User: A binder for this site has to solve a mixed problem. The target, a PqqD family protein from Parvularculaceae, shows oily patches on its helices and strands, but they sit among charged and polar side chains, and a nearby strand offers backbone groups that want hydrogen-bonding partners. A small protein has to cover the grease without burying unpaired charge. Here are the starting sequences, numbered along each chain.
Target: MYVVPDRVVAAPVPEGVAILNTQTNRYYTLNSVGEYIWRGLCDGQTSDVIIAGLAETYDVEASRAEADLSALLSQLENAGLIAQSNEPA
Starting binder: SNSFFSFSDENKENGFYLREFSDDDPREIIRLIRKIPEAMKNANEEQKRKLLKLGKQLIAILFRQAKENGDEELREIAEELEKDFDKYEEKLEQ

Predicted starting complex, target first:
């Protein structure tokens, strides 16, 4: 499960969403489809829920949506914009 | 470095991508800050607060760059932008 760290500031813009990592002072944009994914992450949706929504909204195969989402999640994590919440109980 | 992802191989507009901007180029930061007032026109109150927070953080980056580089012209631009965003914040807080 992914979470958005408190040091990340994001806001909607005409292009989609603008995201600032306040720790690195680097900023990024996601287009409107990426914004759909971003909102799902901020709402605490699981990857399965996000994938199903992508497939339905954009009329693509779920396996294709899963592959592209996995690649984007890796890039968001590498940029420090999301982190995995996998603390032991 | 720049990272692009495409949801659709053949239609870039239907894909999704993460675009990174250079942390040393104030012109792109200024351009983003100046888009914020336009984005606020269609925003609800919660979105306006997020847009203001983003803009103020970006302006802080401009002040830091101006100080590090001794760039007086950039400092003056950042001050002008700060005054504008202070006014937006006052109106939102009532």
């Amino acid at each position: 499960m992914y979470v958005v760290p408190d040091r990340v500031v994001a806001a909607p813009v005409p292009e989609g969403v603008a995201i600032l990592n306040t720790q690195t002072n680097r900023y990024y944009t996601l287009n409107s489809v990426g914004e759909y994914i971003w909102r799902g992450l901020c709402d605490g949706q699981t990857s399965d829920v996000i994938i199903a929504g992508l497939a339905e909204t954009y009329d693509v195969e779920a396996s294709r949506a899963e592959a592209d989402l996995s690649a984007l999640l890796s890039q968001l994590e590498n940029a420090g914009l999301i982190a995995q919440s996998n603390e032991p109980a | 470095s720049n990272s692009f992802f495409s949801f659709s191989d053949e239609n870039k507009e239907n894909g999704f991508y993460l675009r990174e901007f250079s942390d040393d180029d104030p012109r792109e930061i200024i351009r983003l800050i100046r888009k914020i007032p336009e984005a606020m026109k269609n925003a609800n109150e919660e979105q306006k607060r997020k847009l203001l927070k983003l803009g103020k953080q970006l302006i802080a980056i401009l002040f830091r760059q101006a100080k590090e580089n001794g760039d007086e012209e950039l400092r003056e631009i950042a001050e002008e932008l700060e005054k504008d965003f202070d006014k937006y914040e006052e109106k939102l807080e009532q």
How does the starting design sit on the target, and how firm is that picture?

Advisor: These structures and binding outcomes are all computed; none of them has been measured. In the model, the binder's first strand pairs backbone to backbone with the target strand at Tyr27 and Thr29. Its opening loop lies near the target helix that carries Asp68, Leu72 and Gln75. Its two helices cover Val9, Ala11, Pro12, Ala18 and Leu20. Each round changes the best design so far, the parent.

User: Start with I29V, on the binder's first helix. What happens?

Advisor: I29V is predicted to impair binding, so the parent keeps Ile29. There, the residue's backbone hydrogen-bonds to the target's Tyr27 and its side chain lies against that ring. The model is unsure how the valine variant docks, so its contacts can't be read. A likely reason is size: valine is one carbon shorter and covers less of Tyr27.

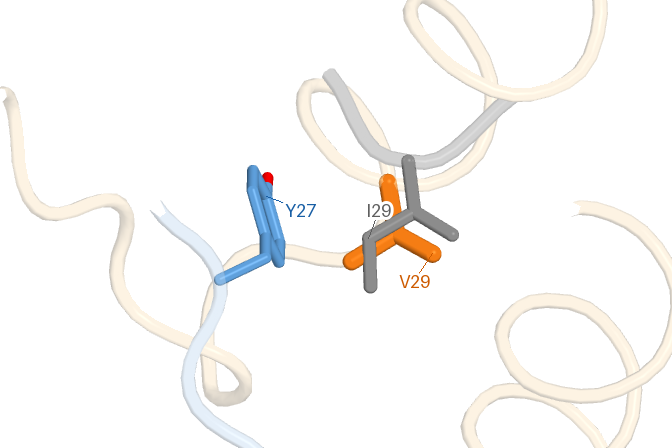
I29V beside the target's Tyr27, with the old side chain in gray, the new one in orange and the target in blue. The close-ups each come from a single predicted structure, whose polar contacts are dashed; the description keeps to bonds found in a majority of the models.

User: Next, three mutations together: F5Y/L18F/Q47V. Positions 5 and 18 are in the opening loop and first strand, and 47 is on the second helix.

Advisor: Predicted affinity increases, and all three mutations join the parent. Phe5 has no lasting contact, whereas Tyr5 reaches Ala71 and hydrogen-bonds to Gln75. Phe18 keeps leucine's neighbors, Tyr28, Leu30, Gln75, Leu76 and Leu81, and adds Leu72. Val47 stays against Pro12, as Gln47 does. The backbone of the binder's Tyr17 also gains a hydrogen bond to Asn31. The larger aromatic surface at 18 and the new hydroxyl at 5 probably help, but the round can't divide the credit.

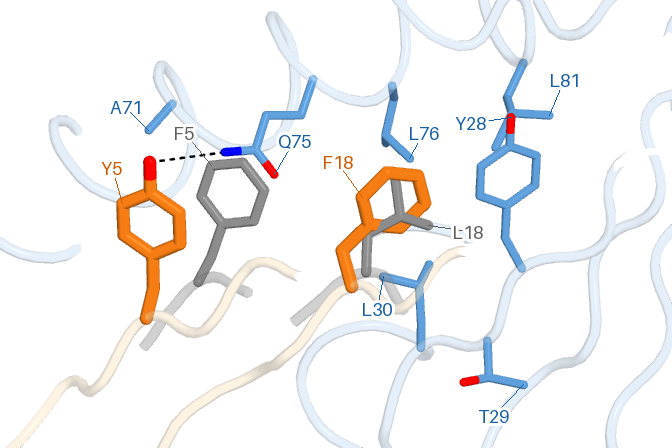
L18F and F5Y among the target's Tyr28, Thr29, Leu30, Ala71, Gln75, Leu76 and Leu81.

User: Back to position 29, now with I29L. Leucine has as many carbons as isoleucine, so does anything change?

Advisor: I29L outperforms the parent in silico and is carried forward. In this parent, Ile29 has lost its steady hold on the target. With leucine, the backbone hydrogen bond to Tyr27 is there again and the side chain rests on the ring. Nearby on the second helix, Leu58 gains Tyr27, while Leu54 trades Leu20 for Ala18. Since the two side chains are equal in size, the difference presumably lies in shape: leucine branches farther from the backbone.

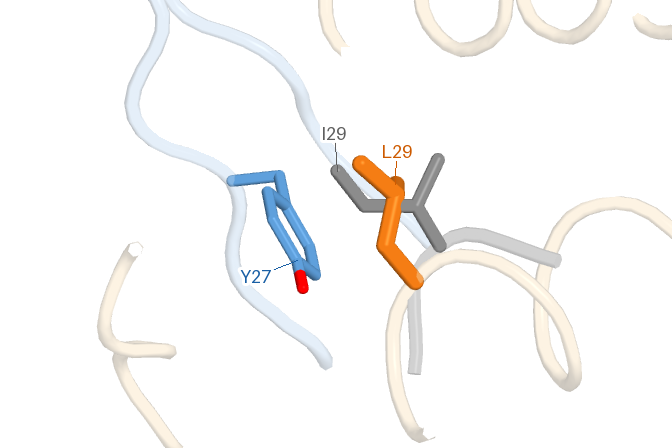
I29L at the target's Tyr27.

User: What about K35L? Lys35 is farther along the first helix and faces the target's Glu15.

Advisor: Predicted affinity stays about the same, and the parent keeps Lys35. The mutation gives up a salt bridge with Glu15, and Leu35 only grazes Pro14. Meanwhile the binder's Tyr5 settles against Ala71 and Gln75 and hydrogen-bonds to Gln75. Perhaps those gains offset the lost charge pair, or perhaps the pair is worth little here.

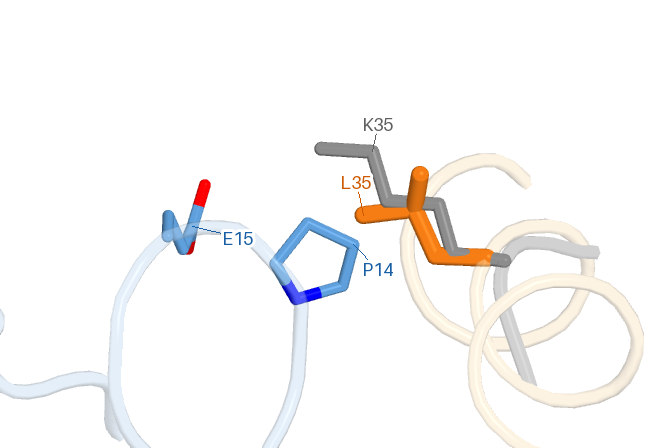
K35L near the target's Pro14 and Glu15.

User: Now F4W/L29E/L58F, which touches the opening loop and both helices.

Advisor: The trio is predicted to bind far more weakly, and none of it is kept. In the parent, Phe4 sits against Ala71, Leu72 and Gln75, Leu29 holds Tyr27, and Leu58 covers Leu20 and Tyr27. No dependable docking emerges for the variant. Glu29 is a plausible culprit, since it puts a negative charge where an oily side chain meets an aromatic ring, but three simultaneous mutations leave that unproven.

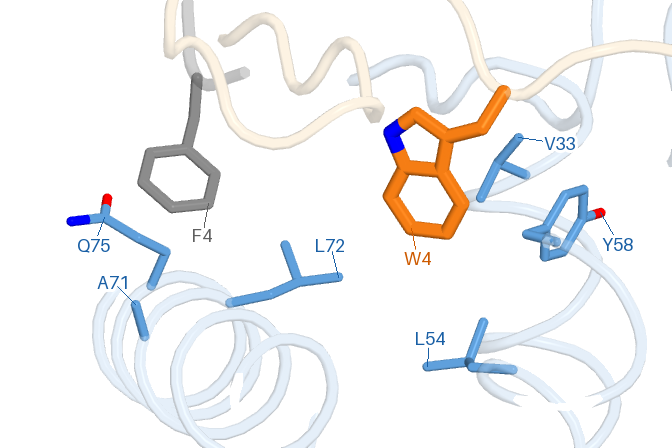
F4W, with the variant laid onto the earlier design's pose, near the target's Val33, Leu54, Tyr58, Ala71, Leu72 and Gln75.

User: And R19M/L32I/I61R? That is one residue on the strand and one on each helix.

Advisor: This combination sharply underperforms the parent in silico and is dropped. Arg19 pairs with Thr29 through its backbone, Leu32 nestles against Ala18 and Tyr27, and Ile61 lies over Leu20 and Asn25. Again, the variant's placement is too uncertain to read. Arg61 may do much of the harm by bringing a charge to the oily surface of Leu20, though the round doesn't isolate it.

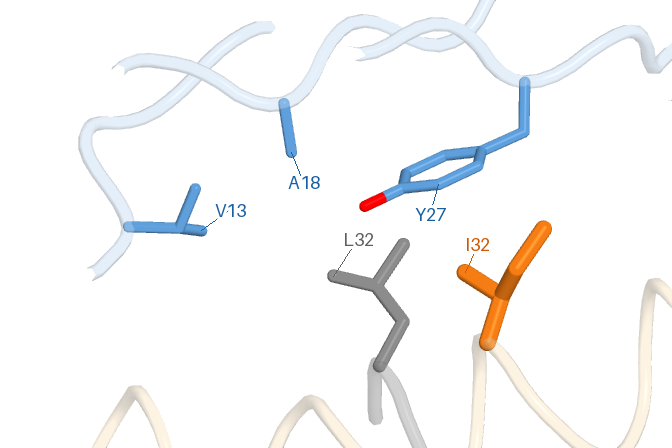
L32I near the target's Val13, Ala18 and Tyr27.

User: Take F21Y alone. It adds one hydroxyl to the strand residue that pairs with Tyr27.

Advisor: F21Y is predicted to boost binding, and Tyr21 enters the parent. Everything Phe21 does remains: the backbone pairing with Tyr27 and the ring's contact with Tyr27, Tyr28 and Thr29. What's new is a side-chain hydrogen bond to Thr29. Because this mutation stands alone, the gain belongs to it, and the polar hydroxyl finding a polar partner is the likely reason.

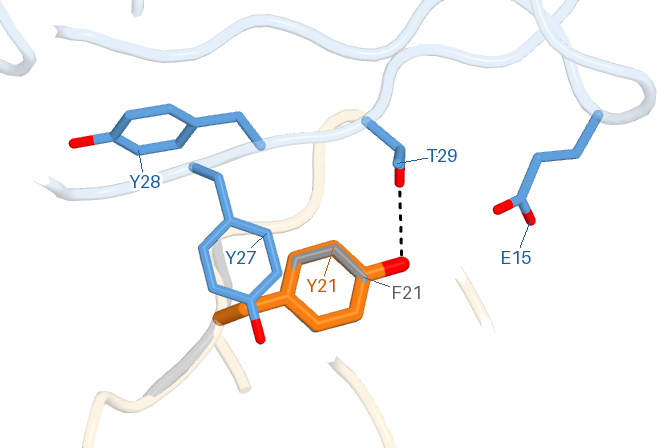
F21Y among the target's Glu15, Tyr27, Tyr28 and Thr29.

User: Does the same swap work in the loop? The round is F16Y/D23P/V47E.

Advisor: Predicted affinity increases again, and the parent takes all three. Phe16 sits against Val33, Ile37, Asp68 and Leu72. Tyr16 gives up Ile37 but adds Ala71 and Gln75, and its side chain hydrogen-bonds to Gln75 and to the backbone of Leu72. Pro23, in the loop after the strand, now touches Arg26, where Asp23 has no steady contact. Glu47 still rests on Pro12. Some contacts made by Phe4, Ser6 and Phe7 disappear. Tyr16's new polar partners are the clearest candidate for the gain, but the other two mutations share the round.

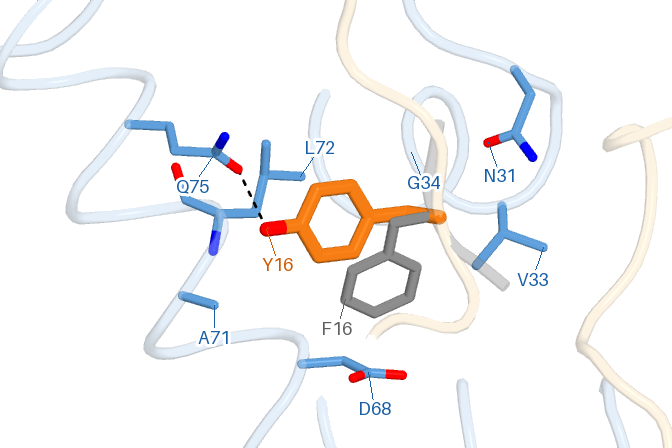
F16Y among the target's Asn31, Val33, Gly34, Asp68, Ala71, Leu72 and Gln75.

User: Next is Y17S/I61L. The first removes a whole ring beside Asn31.

Advisor: The pair is predicted to improve binding, and both mutations are carried forward. Ser17 keeps every kind of contact Tyr17 has with Asn31: the backbone hydrogen bonds and the packing. Tyr17's ring therefore seems to add little there. Leu61 holds on to Asn25 but loses Leu20, and two contacts elsewhere fade, Pro23 with Arg26 and Leu54 with Leu20. The contact changes don't explain the improvement, nor do they show which mutation brings it.

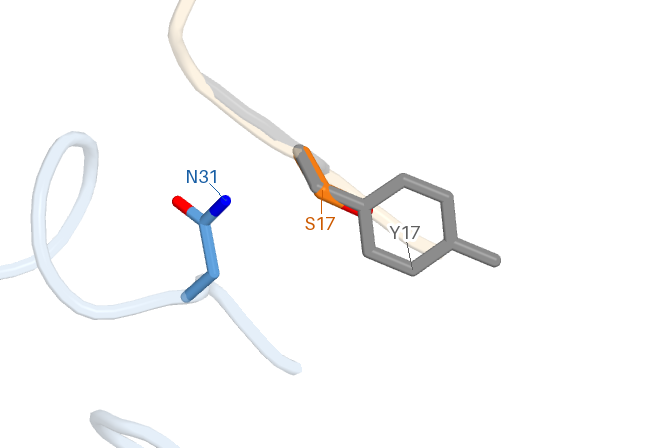
Y17S beside the target's Asn31.

User: Then S3L, near the start of the opening loop?

Advisor: S3L makes no real difference to predicted affinity, so Ser3 stays. Neither residue has a steady partner on the target, which fits the flat result. The only contact that changes is a distant one, Pro23 touching Arg26 again.

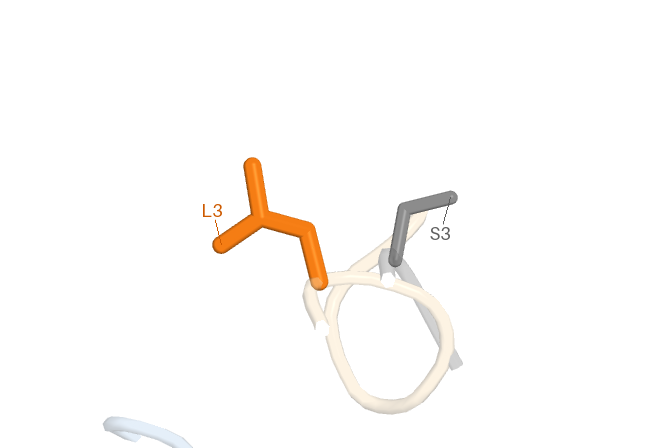
S3L, with no target residue close enough to be drawn.

User: How about N2H/Y21T/E28I? Position 21 is the tyrosine on the strand, and 28 begins the first helix.

Advisor: Together they are predicted to diminish binding severely, and the parent is unchanged. Thr21 keeps the backbone pairing with Tyr27 but loses both its packing and its hydrogen bond with Thr29. His2 makes only slight contact with Asp59, and Ile28 finds Val13. The binder also shifts on the target: Leu29's backbone bond to Tyr27 and Lys35's salt bridge with Glu15 are lost, and Leu32 swaps Ala18 for Val9. Threonine, with no ring, is probably too small for position 21, although its share of the drop can't be separated out.

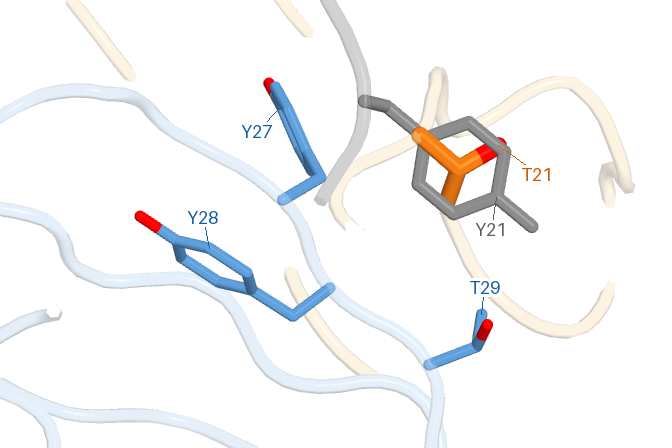
Y21T near the target's Tyr27, Tyr28 and Thr29.

User: And E13N/S17L/F18Y, all in the loop and the start of the strand?

Advisor: The trio is predicted to bind more weakly, so the parent stands. Asn13 drops a slight touch on Arg64. Leu17 keeps one backbone bond to Asn31 but turns to Val33, Gly34 and Leu72. Tyr18 keeps most of Phe18's neighbors but loses Leu81. Tyr16 comes away from Val33 and Asp68, and Gly15's backbone loses its bond to Asp68. Leu17 may be crowding Tyr16, since it takes up Val33 as Tyr16 leaves it, but the three effects remain tangled.

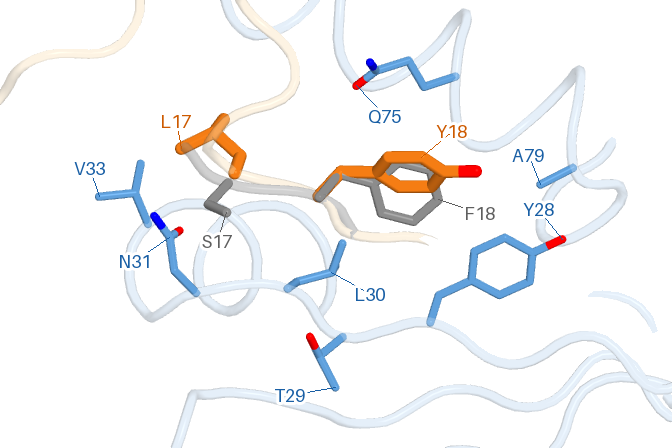
F18Y and S17L near the target's Tyr28, Thr29, Leu30, Asn31, Val33, Gln75 and Ala79.

User: K50S, on the second helix, trades a long charged side chain for a tiny one. What does that do?

Advisor: Very little: predicted affinity is essentially level, and Lys50 remains in the parent. Both residues rest against Ala11. The lysine has no charged partner on the target, so losing its charge would be expected to matter little.

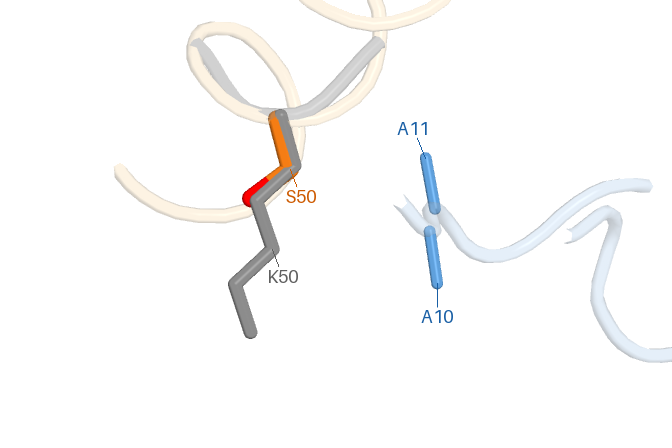
K50S near the target's Ala10 and Ala11.

User: Position 29 once more, this time L29M.

Advisor: Methionine roughly matches the parent in silico, and Leu29 is kept. The backbone hydrogen bond to Tyr27 and the side chain's contact with the ring both persist. Methionine is also oily and similar in length, which probably explains the tie.

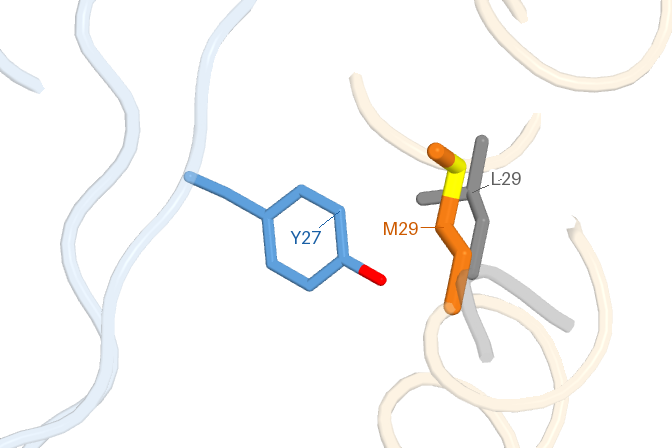
L29M at the target's Tyr27.

User: What about F4H/R19M, one in the loop and one on the strand?

Advisor: Predicted affinity decreases, and neither mutation is adopted. Phe4 rests on Val33 in this parent, while His4 merely brushes Tyr58. Met19 keeps the backbone pairing with Thr29, as expected of a bond that doesn't use the side chain. Phe7 picks up Arg64. These contacts don't settle which mutation is responsible.

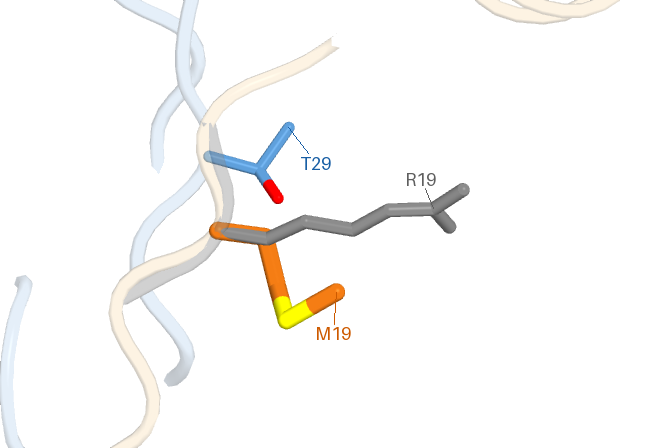
R19M beside the target's Thr29.

User: Now E13D/Y16S/L58M, which tests the loop tyrosine along with a helix leucine.

Advisor: This set is predicted to impair binding, and the parent keeps its residues. Ser16 loses all of Tyr16's packing and both side-chain hydrogen bonds, leaving a faint touch on Asn31. Its neighbors loosen too: Gly15 loses Asp68, and Ser17 loses part of its hold on Asn31. Met58 keeps Tyr27 but not Leu20, while Phe7 gains Val33, Val60 and Arg64. Serine is probably too small to replace the tyrosine, though Met58 and Asp13 may contribute.

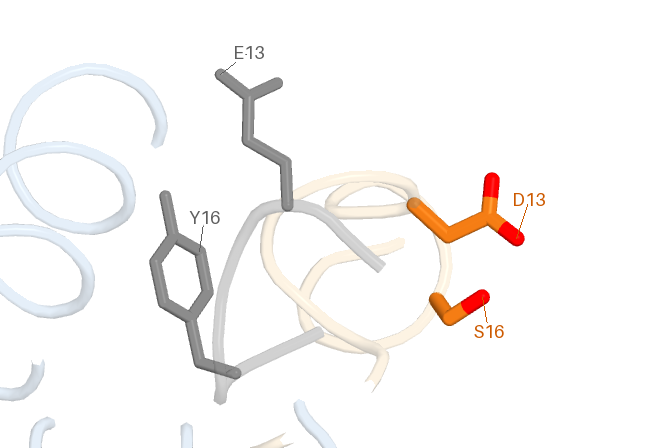
Y16S and E13D, with the old binder laid onto the new pose and no target residue close enough to be drawn.

User: And S3L/F4R/D9E, all in the opening loop?

Advisor: The variant is predicted to bind about as well as the parent, which stays as it is. Leu3 now meets Ser32, Arg4 makes only glancing contact with Val33 and Tyr58, and position 9 has no steady contact before or after. Phe4's packing on Val33 is mostly gone at no visible cost, so that contact may matter little, unless Leu3 makes up for it.

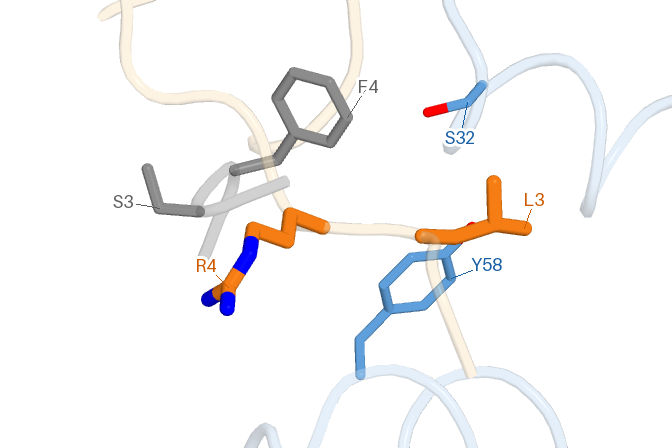
F4R and S3L, with the old binder laid onto the new pose, near the target's Ser32 and Tyr58.

User: Then E20I/L29N/L54A, across the strand and both helices?

Advisor: The trio is predicted to bind far more weakly, and the parent survives intact. There, Glu20 forms a salt bridge with Arg26 and lies along Tyr28, Leu29 holds Tyr27, and Leu54 covers Val9, Ala11 and Ala18. The variant has no trustworthy placement. Losing a charge pair and two oily side chains at once could well account for the size of the drop, but not for each mutation's share.

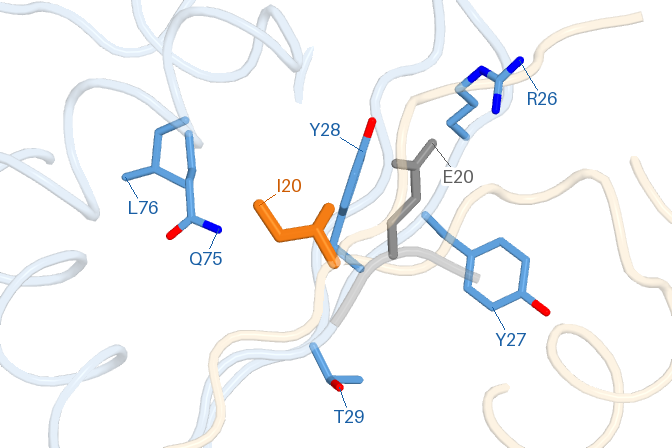
E20I, with the variant laid onto the earlier design's pose, near the target's Arg26, Tyr27, Tyr28, Thr29, Gln75 and Leu76.

User: Which design is the overall best, then?

Advisor: It is the parent that Y17S/I61L produced, and it is predicted to bind far more tightly than the starting design.
Final binder: SNSFYSFSDENKENGYSFREYSPDDPRELIRLIRKIPEAMKNANEEEKRKLLKLGKQLIALLFRQAKENGDEELREIAEELEKDFDKYEEKLEQ

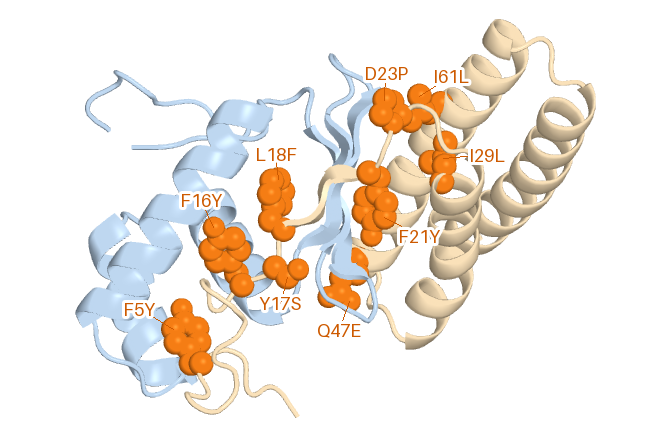
The whole final complex, with the target in pale blue, the binder in pale orange and the side chains that differ from the start as orange spheres.

User: So what does this target want from a binder?

Advisor: The predictions favor a strand that pairs with Tyr27 and Thr29 and carries well-chosen side chains. Position 21 wants tyrosine, whose advantage over phenylalanine is shown on its own. Position 18 seems to suit phenylalanine, and Glu20 pairs with Arg26, but both were tested only in groups.

On the first helix, position 29 wants a leucine or methionine against Tyr27. Valine does worse alone, isoleucine trails leucine, and glutamate and asparagine appear only in groups that fall sharply. In the loop, tyrosine at 16 looks valuable because it combines oily contact with hydrogen bonds to Gln75 and Leu72's backbone, and a small serine suits 17. Support for both comes from grouped mutations.

On the second helix, Leu54 and Leu58 cover oily ground around Val9, Ala11, Leu20 and Tyr27. The predictions give no reason to shrink them or make them polar, though neither was tested alone. Positions 3, 35 and 50 tolerate single changes, and 47 keeps touching Pro12 as glutamine, valine or glutamate, so these are places to tune other properties.

What to avoid, as far as the predictions go, is placing charge against the oily patches, trimming the side chains that cover Tyr27, and changing several contact residues at once, which also hides the cause of any loss.